The starting design is a 119-residue nanobody modelled against a cyclic di-GMP phosphodiesterase, where it sits across a helix and the neighbouring loops.

Target: MSNNSGNVRTLLLVDDDQDDQEFFKLALAEIKEPVCCITADNGQEALDQLAMHMYYPDLIFLDMNMPLMNGFKFLERIKDIDHLKHIPVIVYSTSNEPGEISNAKSMGAIDYITKPTKLADLCKLLISVLDKRMKP

Starting nanobody: QLQLVESGGGLVQAGGSLRLSCTASGRTANMGWFRQGPGKEREFVALIIVEDGSTYYADSVKGRFTISRDNAKNTLYLQMNSLKSEDTAVYYCGADLSGSSGYSSTLYWGKGTRVTVSS

Here is the predicted structure of the unmutated complex.
């Protein structure tokens, strides 16, 4: 039943900001890892698609500041969906407030990452995440 | 394009049962039920996949709701038993055309059928 049965490592980035999506994809291209990146513009669309397609990314990067469904609501909702609740979620946000970090982790996020502003920093971060969370 | 029409909603007492239907105007692959309660976002209820007919449920309805489909009639069903006030919502039929082949941007939705569970 796994959607990942082709040995392709897959990231899902849920972020309504097109510039942030492109920056993320640019960083992935620079690190030369065999990783497929899929993007979703909002949390509701992401949850509907995940629920309907049995396509399970290996890791979700989740922006907290989205219209319609913020990241906390996304974390709450994915926990109620039996076939999705085990997918690891990293919060990926411009905010660095300690309360948001603590709350995200208490709601099941496996990590909280403040969005880097420099490409080199994002590349280093992605290498670290891939090594730690998505070994080949 | 693809049209999905739900029916079977209504008023029912807590502990009661209802059966929802959703008829598709053409071929579908995976099909599911979602619902939106008063003041809430739409949430997943149940899924049946095209590949082998396997079913999946939200934790909140597991054991009480049963999804099924009749491919000859292009009709999806949701049997709802042991209804609770928390089940009050507009229920939407959802479908795709690609099945479990990957993340897709296109989902089709019906207009919904209202279920009200009175205490």
């Amino acid at each position: 039943m796994s959607n990942n049965s082709g040995n392709v490592r897959t990231l899902l980035l849920v972020d309504d900001d097109q510039d942030d999506q492109e920056f993320f994809k640019l960083a992935l291209a620079e690190i030369k890892e065999p990783v497929c990146c899929i993007t979703a513009d909002n949390g509701q669309e992401a949850l509907d698609q995940l629920a309907m397609h049995m396509y399970y990314p290996d890791l979700i990067f989740l922006d907290m500041n989205m219209p319609l469904m913020n990241g906390f609501k996304f974390l709450e909702r994915i926990k109620d969906i039996d076939h999705l609740k085990h997918i690891p979620v990293i919060v990926y946000s411009t905010s660095n407030e300690p309360g948001e970090i603590s709350n995200a982790k208490s709601m099941g996020a496996i990590d909280y990452i403040t969005k880097p502003t420099k490409l080199a920093d994002l590349c280093k971060l992605l290498i670290s995440v891939l090594d730690k969370r998505m070994k080949p | 394009q693809l049209q999905l029409v739900e029916s079977g909603g209504g008023l029912v007492q807590a502990g009661g049962s209802l059966r929802l239907s959703c008829t598709a105007s053409g071929r579908t692959a995976n099909m599911g039920w979602f619902r939106q309660g008063p003041g809430k976002e739409r949430e997943f209820v149940a899924l049946i996949i095209v590949e082998d007919g396997s079913t999946y449920y939200a934790d909140s309805v597991k054991g009480r709701f049963t999804i099924s489909r009749d491919n000859a009639k292009n009709t999806l069903y949701l049997q709802m038993n042991s209804l609770k006030s928390e089940d009050t919502a507009v229920y939407y039929c959802g479908a795709d055309l690609s099945g479990s082949s990957g993340y897709s941007s296109t989902l089709y939705w019906g207009k919904g059928t209202r279920v009200t569970v009175s205490s």

Numbering runs sequentially along each chain, without an antibody scheme. The binder's Phe34, Phe44, Leu47 and Leu107 cover the target helix around Ala51 and Met52, while its long CDR3 loop reaches target Gln49, His53 and Tyr55. All structures and binding effects here are computed and await testing at the bench. Each trial changes the template, the best binder so far.

## Trial 1: Positions 52, 54 and 94

Binder Asp52 and Ser54 make no lasting contact, and Gly94 grazes target Met52. Where does the p.Asp52Ser, p.Ser54Tyr, p.Gly94Gln variant stand relative to the template?

Prediction: Far behind, with no reliable pose. A polar glutamine may suit the greasy methionine poorly, though no change is tested alone.

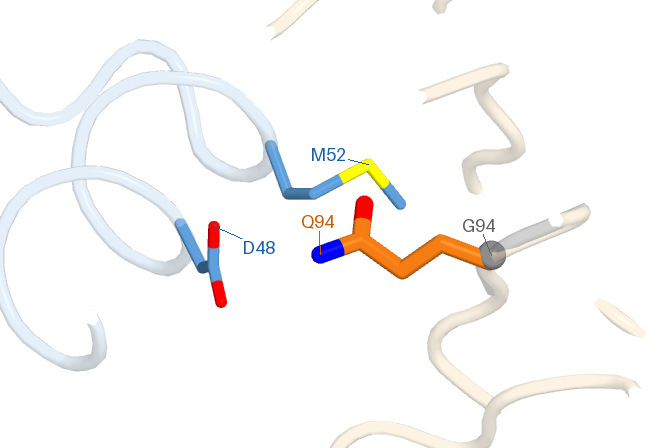
The p.Gly94Gln change overlaid on the template pose, old residue gray and new orange, with target Asp48 and Met52 in blue. Throughout, dashed lines are the polar contacts of just the one model drawn; the text counts only contacts that most of the models share.

## Trial 2: Positions 102 and 106

The backbone of binder Gly102 hydrogen-bonds to target His53, and Thr106 brushes target Gln49. Would p.Gly102Ala with p.Thr106Ile count as affinity-maturing?

Prediction: No, modelled affinity erodes sharply, and the binder cannot be placed with confidence. An altered CDR3 shape is one possible cause.

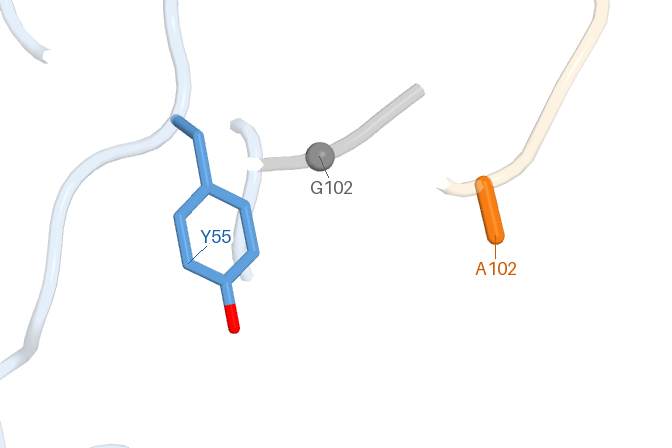
The p.Gly102Ala change on the template pose, with target Tyr55.

## Trial 3: Three loop serines

Binder Ser98 skims target His53, Ser100 skims target Asn3 and Met54, and the Ser105 backbone bonds to target Gln49. Do p.Ser98Tyr, p.Ser100Lys and p.Ser105Asn sacrifice binding strength?

Prediction: Yes, computed strength is sacrificed. Tyr98 and Lys100 find no steady partner, and Asn105 only brushes target Thr39 and Gln49. The lost hydrogen bond may contribute.

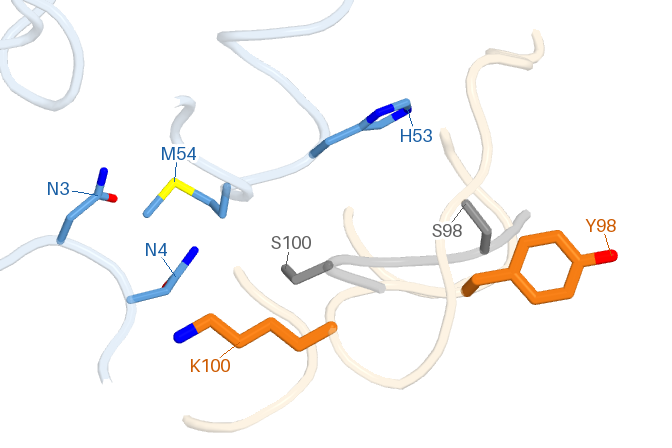
The p.Ser100Lys and p.Ser98Tyr changes, with target Asn3, His53 and Met54.

## Trial 4: Positions 52, 103 and 105

Binder Asp52 has no steady partner, Tyr103 rests on target Ile38 and Tyr55, and Ser105 bonds to target Gln49. Do p.Asp52Arg, p.Tyr103Glu and p.Ser105Thr give the target a stronger partner?

Prediction: No, a much weaker one is expected, with no dependable pose. Swapping an aromatic ring for a charge beside hydrophobic residues is a likely cost.

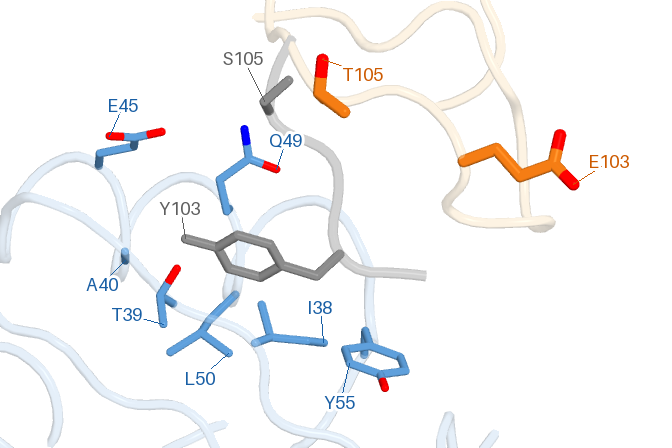
The p.Tyr103Glu and p.Ser105Thr changes on the template pose, with target Ile38, Gln49 and Tyr55.

## Trial 5: Positions 95, 102 and 103

Binder Ala95 grazes target Met52, Gly102 bonds to target His53, and Tyr103 meets target Ile38 and Tyr55. Would the p.Ala95Lys, p.Gly102Met, p.Tyr103Lys variant be preferred for engaging the target?

Prediction: No, the template is predicted to bind far better, and the variant's placement is uncertain. Position 103 may dislike either charge, although the accompanying changes cloud that reading.

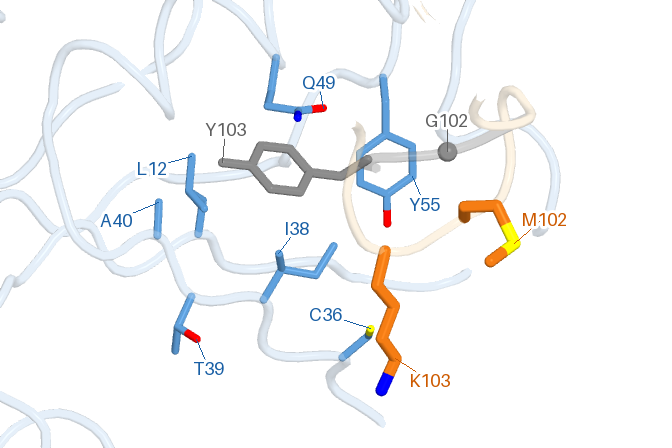
The p.Tyr103Lys and p.Gly102Met changes on the template pose, with target Ile38, Gln49 and Tyr55.

## Trial 6: Positions 30 and 96

Binder Asn30 hydrogen-bonds to the backbone of target Met52, and Asp96 to target His53. True or false: would p.Asn30Pro with p.Asp96Leu cost some binding?

Prediction: True, much of the modelled binding is lost, and no trustworthy pose emerges. Neither new side chain can form those hydrogen bonds, which probably matters.

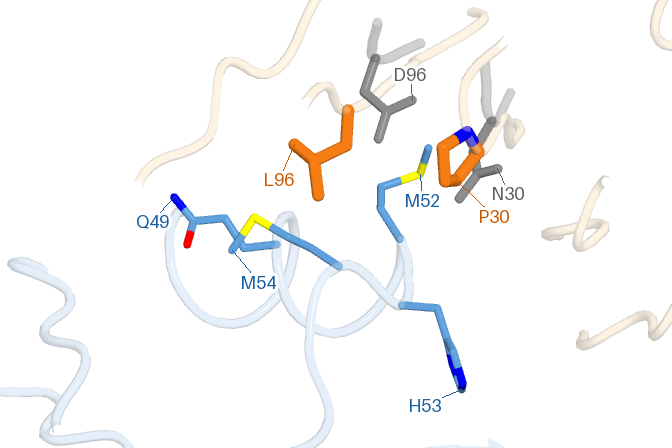
The p.Asp96Leu and p.Asn30Pro changes, with target Met52 and His53.

## Trial 7: Positions 30 and 31

Binder Asn30 bonds to target Met52, which binder Met31 scarcely reaches. Where does the p.Asn30Phe, p.Met31Phe variant stand against the template?

Prediction: Far behind, without a convincing pose. The asparagine's hydrogen bond is again removed, and two added rings may be hard to accommodate.

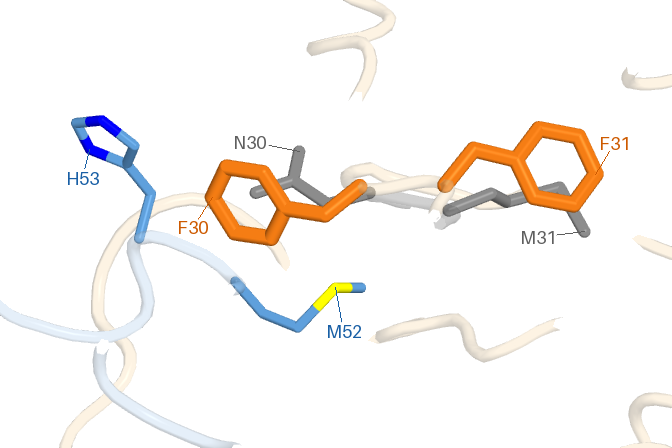
The p.Asn30Phe and p.Met31Phe changes, with target Met52 and His53.

## Trial 8: Positions 56, 94 and 104

Binder Tyr56 lies against target Met1, Met54 and His83, and Gly94 grazes target Met52. Binder Ser104 touches target His53 and bonds through its backbone to target Gln49. Would p.Tyr56Phe, p.Gly94Leu and p.Ser104Thr mature affinity?

Prediction: No, predicted affinity erodes. Leu94 packs against target Met52, but Phe56 keeps only target His83, and Thr104 shifts to target Met54. Among other rearrangements, binder Arg42 loses its bond to target Gln44. The new packing apparently fails to repay these losses.

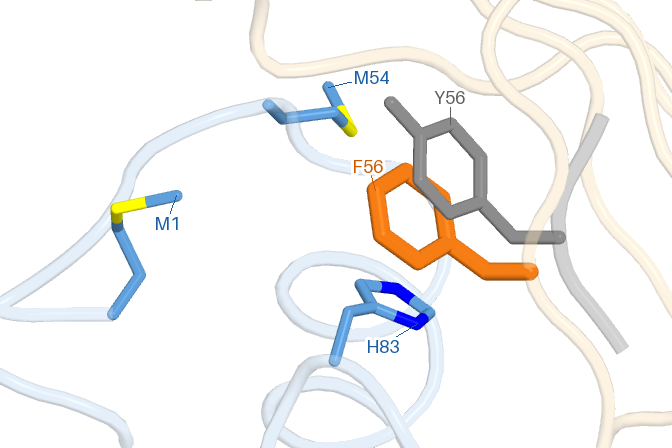
The p.Tyr56Phe change, with target Met1, Met54 and His83.

## Trial 9: Positions 100 and 107

Binder Ser100 skims target Asn3 and Met54, while Leu107 covers target Asp48, Gln49 and Met52. Does p.Ser100Lys with p.Leu107Ile sacrifice binding strength?

Prediction: No, computed strength improves, and this variant becomes the template. Lys100 only brushes target His53, and Ile107 keeps leucine's partners, so these contacts do not explain the gain. Isoleucine's branching may fit the helix better, but neither change is isolated.

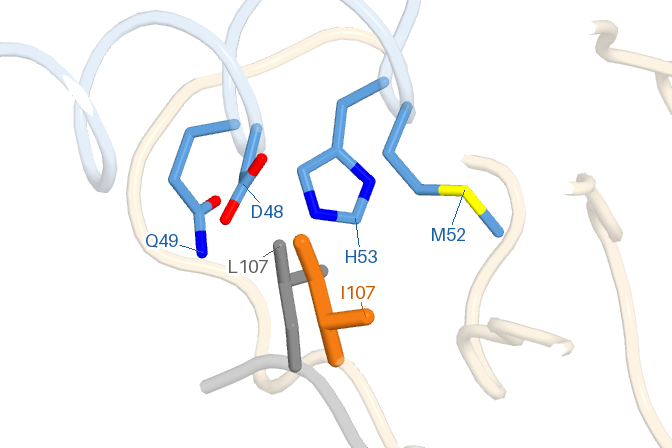
The p.Leu107Ile change, with target Asp48, Gln49 and Met52.

## Trial 10: Positions 49, 102 and 104

In this template, binder Ile49 rests on target Met54, Gly102 grazes target His53 and Tyr55, and Ser104 grazes target Gln49. Do p.Ile49Ser, p.Gly102Tyr and p.Ser104Arg give the target a stronger partner?

Prediction: Yes, a stronger one is expected, and all three changes carry forward. Ser49 and Tyr102 keep their predecessors' contacts, while Arg104 hydrogen-bonds to the backbone of target Thr39. Binder Ser101 gains a bond to the backbone of target Met54, and Tyr103 reaches target Ala46. A better-anchored CDR3 may outweigh contacts lost at target Ala51 and Asp80.

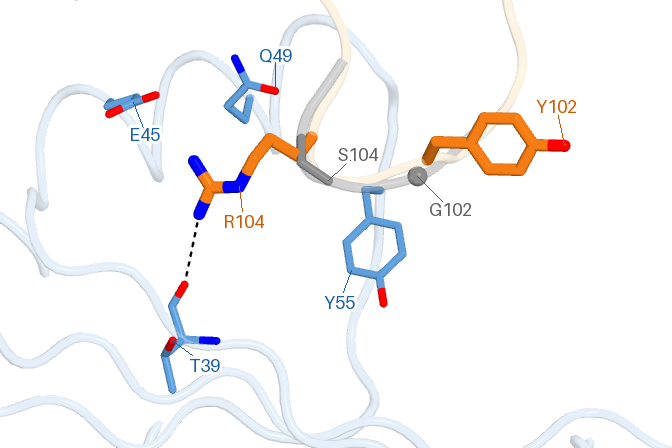
The p.Ser104Arg and p.Gly102Tyr changes, with target Thr39, Gln49 and Tyr55.

## Trial 11: Positions 49, 101 and 107

Binder Ser49 and Ser101 both engage target Met54, and Ile107 covers target Asp48, Gln49 and Met52. Would the p.Ser49Tyr, p.Ser101Val, p.Ile107Tyr variant be preferred?

Prediction: No, the template is modelled to bind far better, and the variant has no reliable placement. Valine lacks serine's hydrogen-bonding hydroxyl, and the tyrosines may crowd the interface.

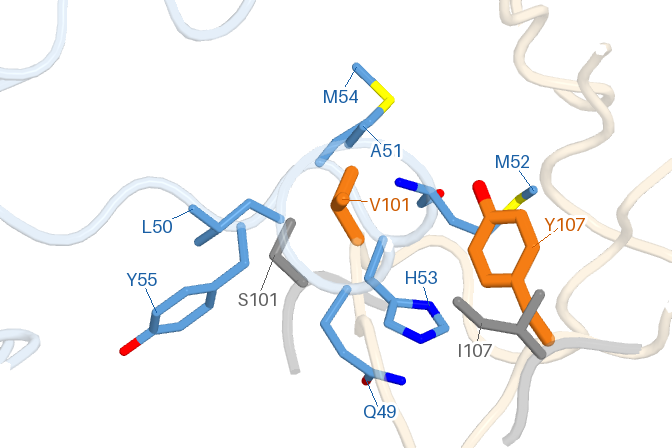
The p.Ser101Val and p.Ile107Tyr changes on the template pose, with target Gln49, Met52 and Met54.

## Trial 12: Positions 32 and 103

Binder Gly32 skims target Met52, and Tyr103 now nestles among target Leu12, Ile38, Ala46, Gln49, Leu50 and Tyr55. True or false: would p.Gly32Arg with p.Tyr103Phe cost some binding?

Prediction: True, predicted binding falls steeply, leaving no dependable pose. Arginine may not fit where glycine sits, or the tyrosine hydroxyl may matter.

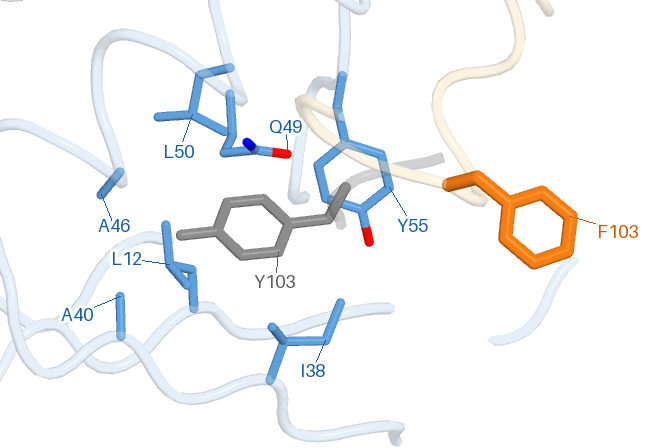
The p.Tyr103Phe change on the template pose, with target Leu12, Ile38, Leu50 and Tyr55.

## Trial 13: Positions 101, 103 and 106

Binder Ser101 bonds to target Met54, Tyr103 fills the patch around target Ile38, and Thr106 brushes target His53. Where does the p.Ser101Ala, p.Tyr103Phe, p.Thr106Ile variant stand?

Prediction: Far behind the template, with its placement unresolved. Phe103 and Ile106 each appear in an earlier loss, and Ala101 cannot make serine's bond, so any of them could be responsible.

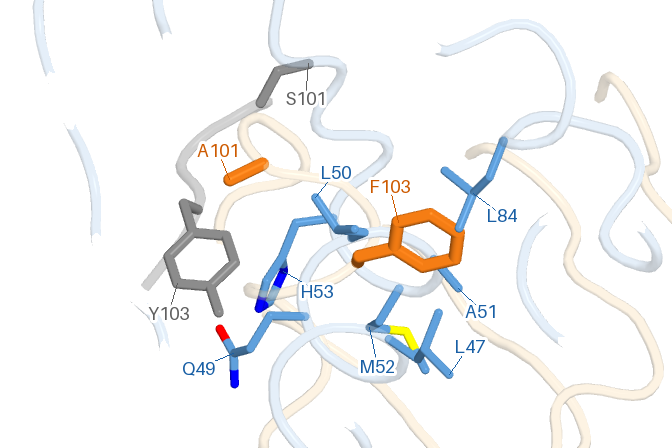
The p.Tyr103Phe and p.Ser101Ala changes on the template pose, with target Gln49, Leu50 and His53.

## Trial 14: Positions 100, 103 and 105

Binder Lys100 grazes target His53, Tyr103 occupies its patch, and the Ser105 backbone bonds to target Gln49 and His53. Would p.Lys100Ser, p.Tyr103Arg and p.Ser105Gly be affinity-maturing?

Prediction: No, modelled affinity erodes heavily. Ser100 has no steady partner, Arg103 scarcely reaches target Ile38, and Gly105 keeps only glancing contacts. Binder Ser49 and Ser101 also lose their packing and bond to target Met54, suggesting a wider loosening.

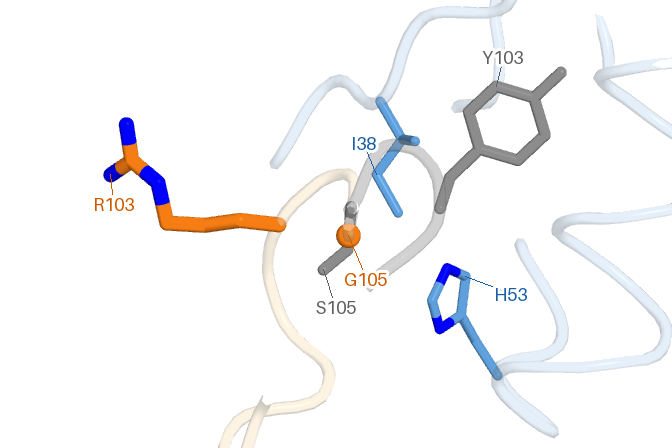
The p.Tyr103Arg and p.Ser105Gly changes, with the template overlaid on the new pose beside target Ile38 and His53.

## Trial 15: Positions 49, 95 and 102

Binder Ser49 meets target Met54, Ala95 skims target Met52, and Tyr102 brushes target His53 and Tyr55. Do p.Ser49Met, p.Ala95Trp and p.Tyr102Ile sacrifice binding strength?

Prediction: Yes, much of the computed strength is sacrificed, and no convincing pose remains. Tryptophan at the base of CDR3 might distort the loop, but the contacts cannot settle this.

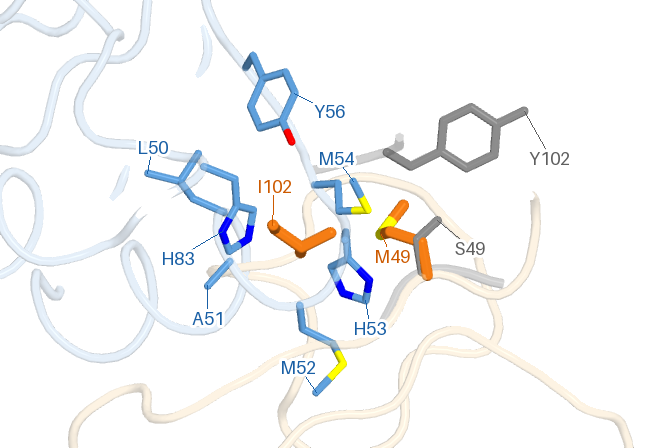
The p.Tyr102Ile and p.Ser49Met changes on the template pose, with target His53, Met54 and His83.

## What this target wants

The best design comes from trial 10 and carries p.Ile49Ser, p.Ser100Lys, p.Gly102Tyr, p.Ser104Arg and p.Leu107Ile. It is predicted to bind far better than the start, with moderate confidence in the interface.

Final nanobody: QLQLVESGGGLVQAGGSLRLSCTASGRTANMGWFRQGPGKEREFVALISVEDGSTYYADSVKGRFTISRDNAKNTLYLQMNSLKSEDTAVYYCGADLSGKSYYRSTIYWGKGTRVTVSS

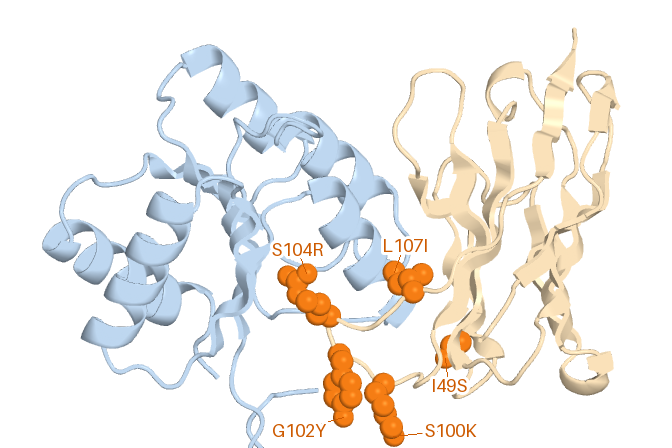
The final complex, target pale blue and binder pale orange, with side chains that differ from the start as orange spheres.

The predictions favor hydrophobic cover for the target helix from binder Phe34, Phe44, Leu47, Ile107 and Trp109, plus tyrosine at 103 against the patch around target Ile38. They favor polar residues around that core: binder Asn30, Ser101 and Arg104 bond to the target backbone, and Asp96 and Ser105 to target His53. Binder Glu41, Arg42, Glu43, Asp59 and Lys62 add salt bridges, although no trial varies them.

Because the changes come in groups, the cautions are inferences. The predictions favor keeping charge away from binder position 103, where even phenylalanine appears only in losing variants. They also favor preserving the hydrogen bonds at 30, 96 and 101, and avoiding bulky side chains at 32, 94 and 95, close to target Met52.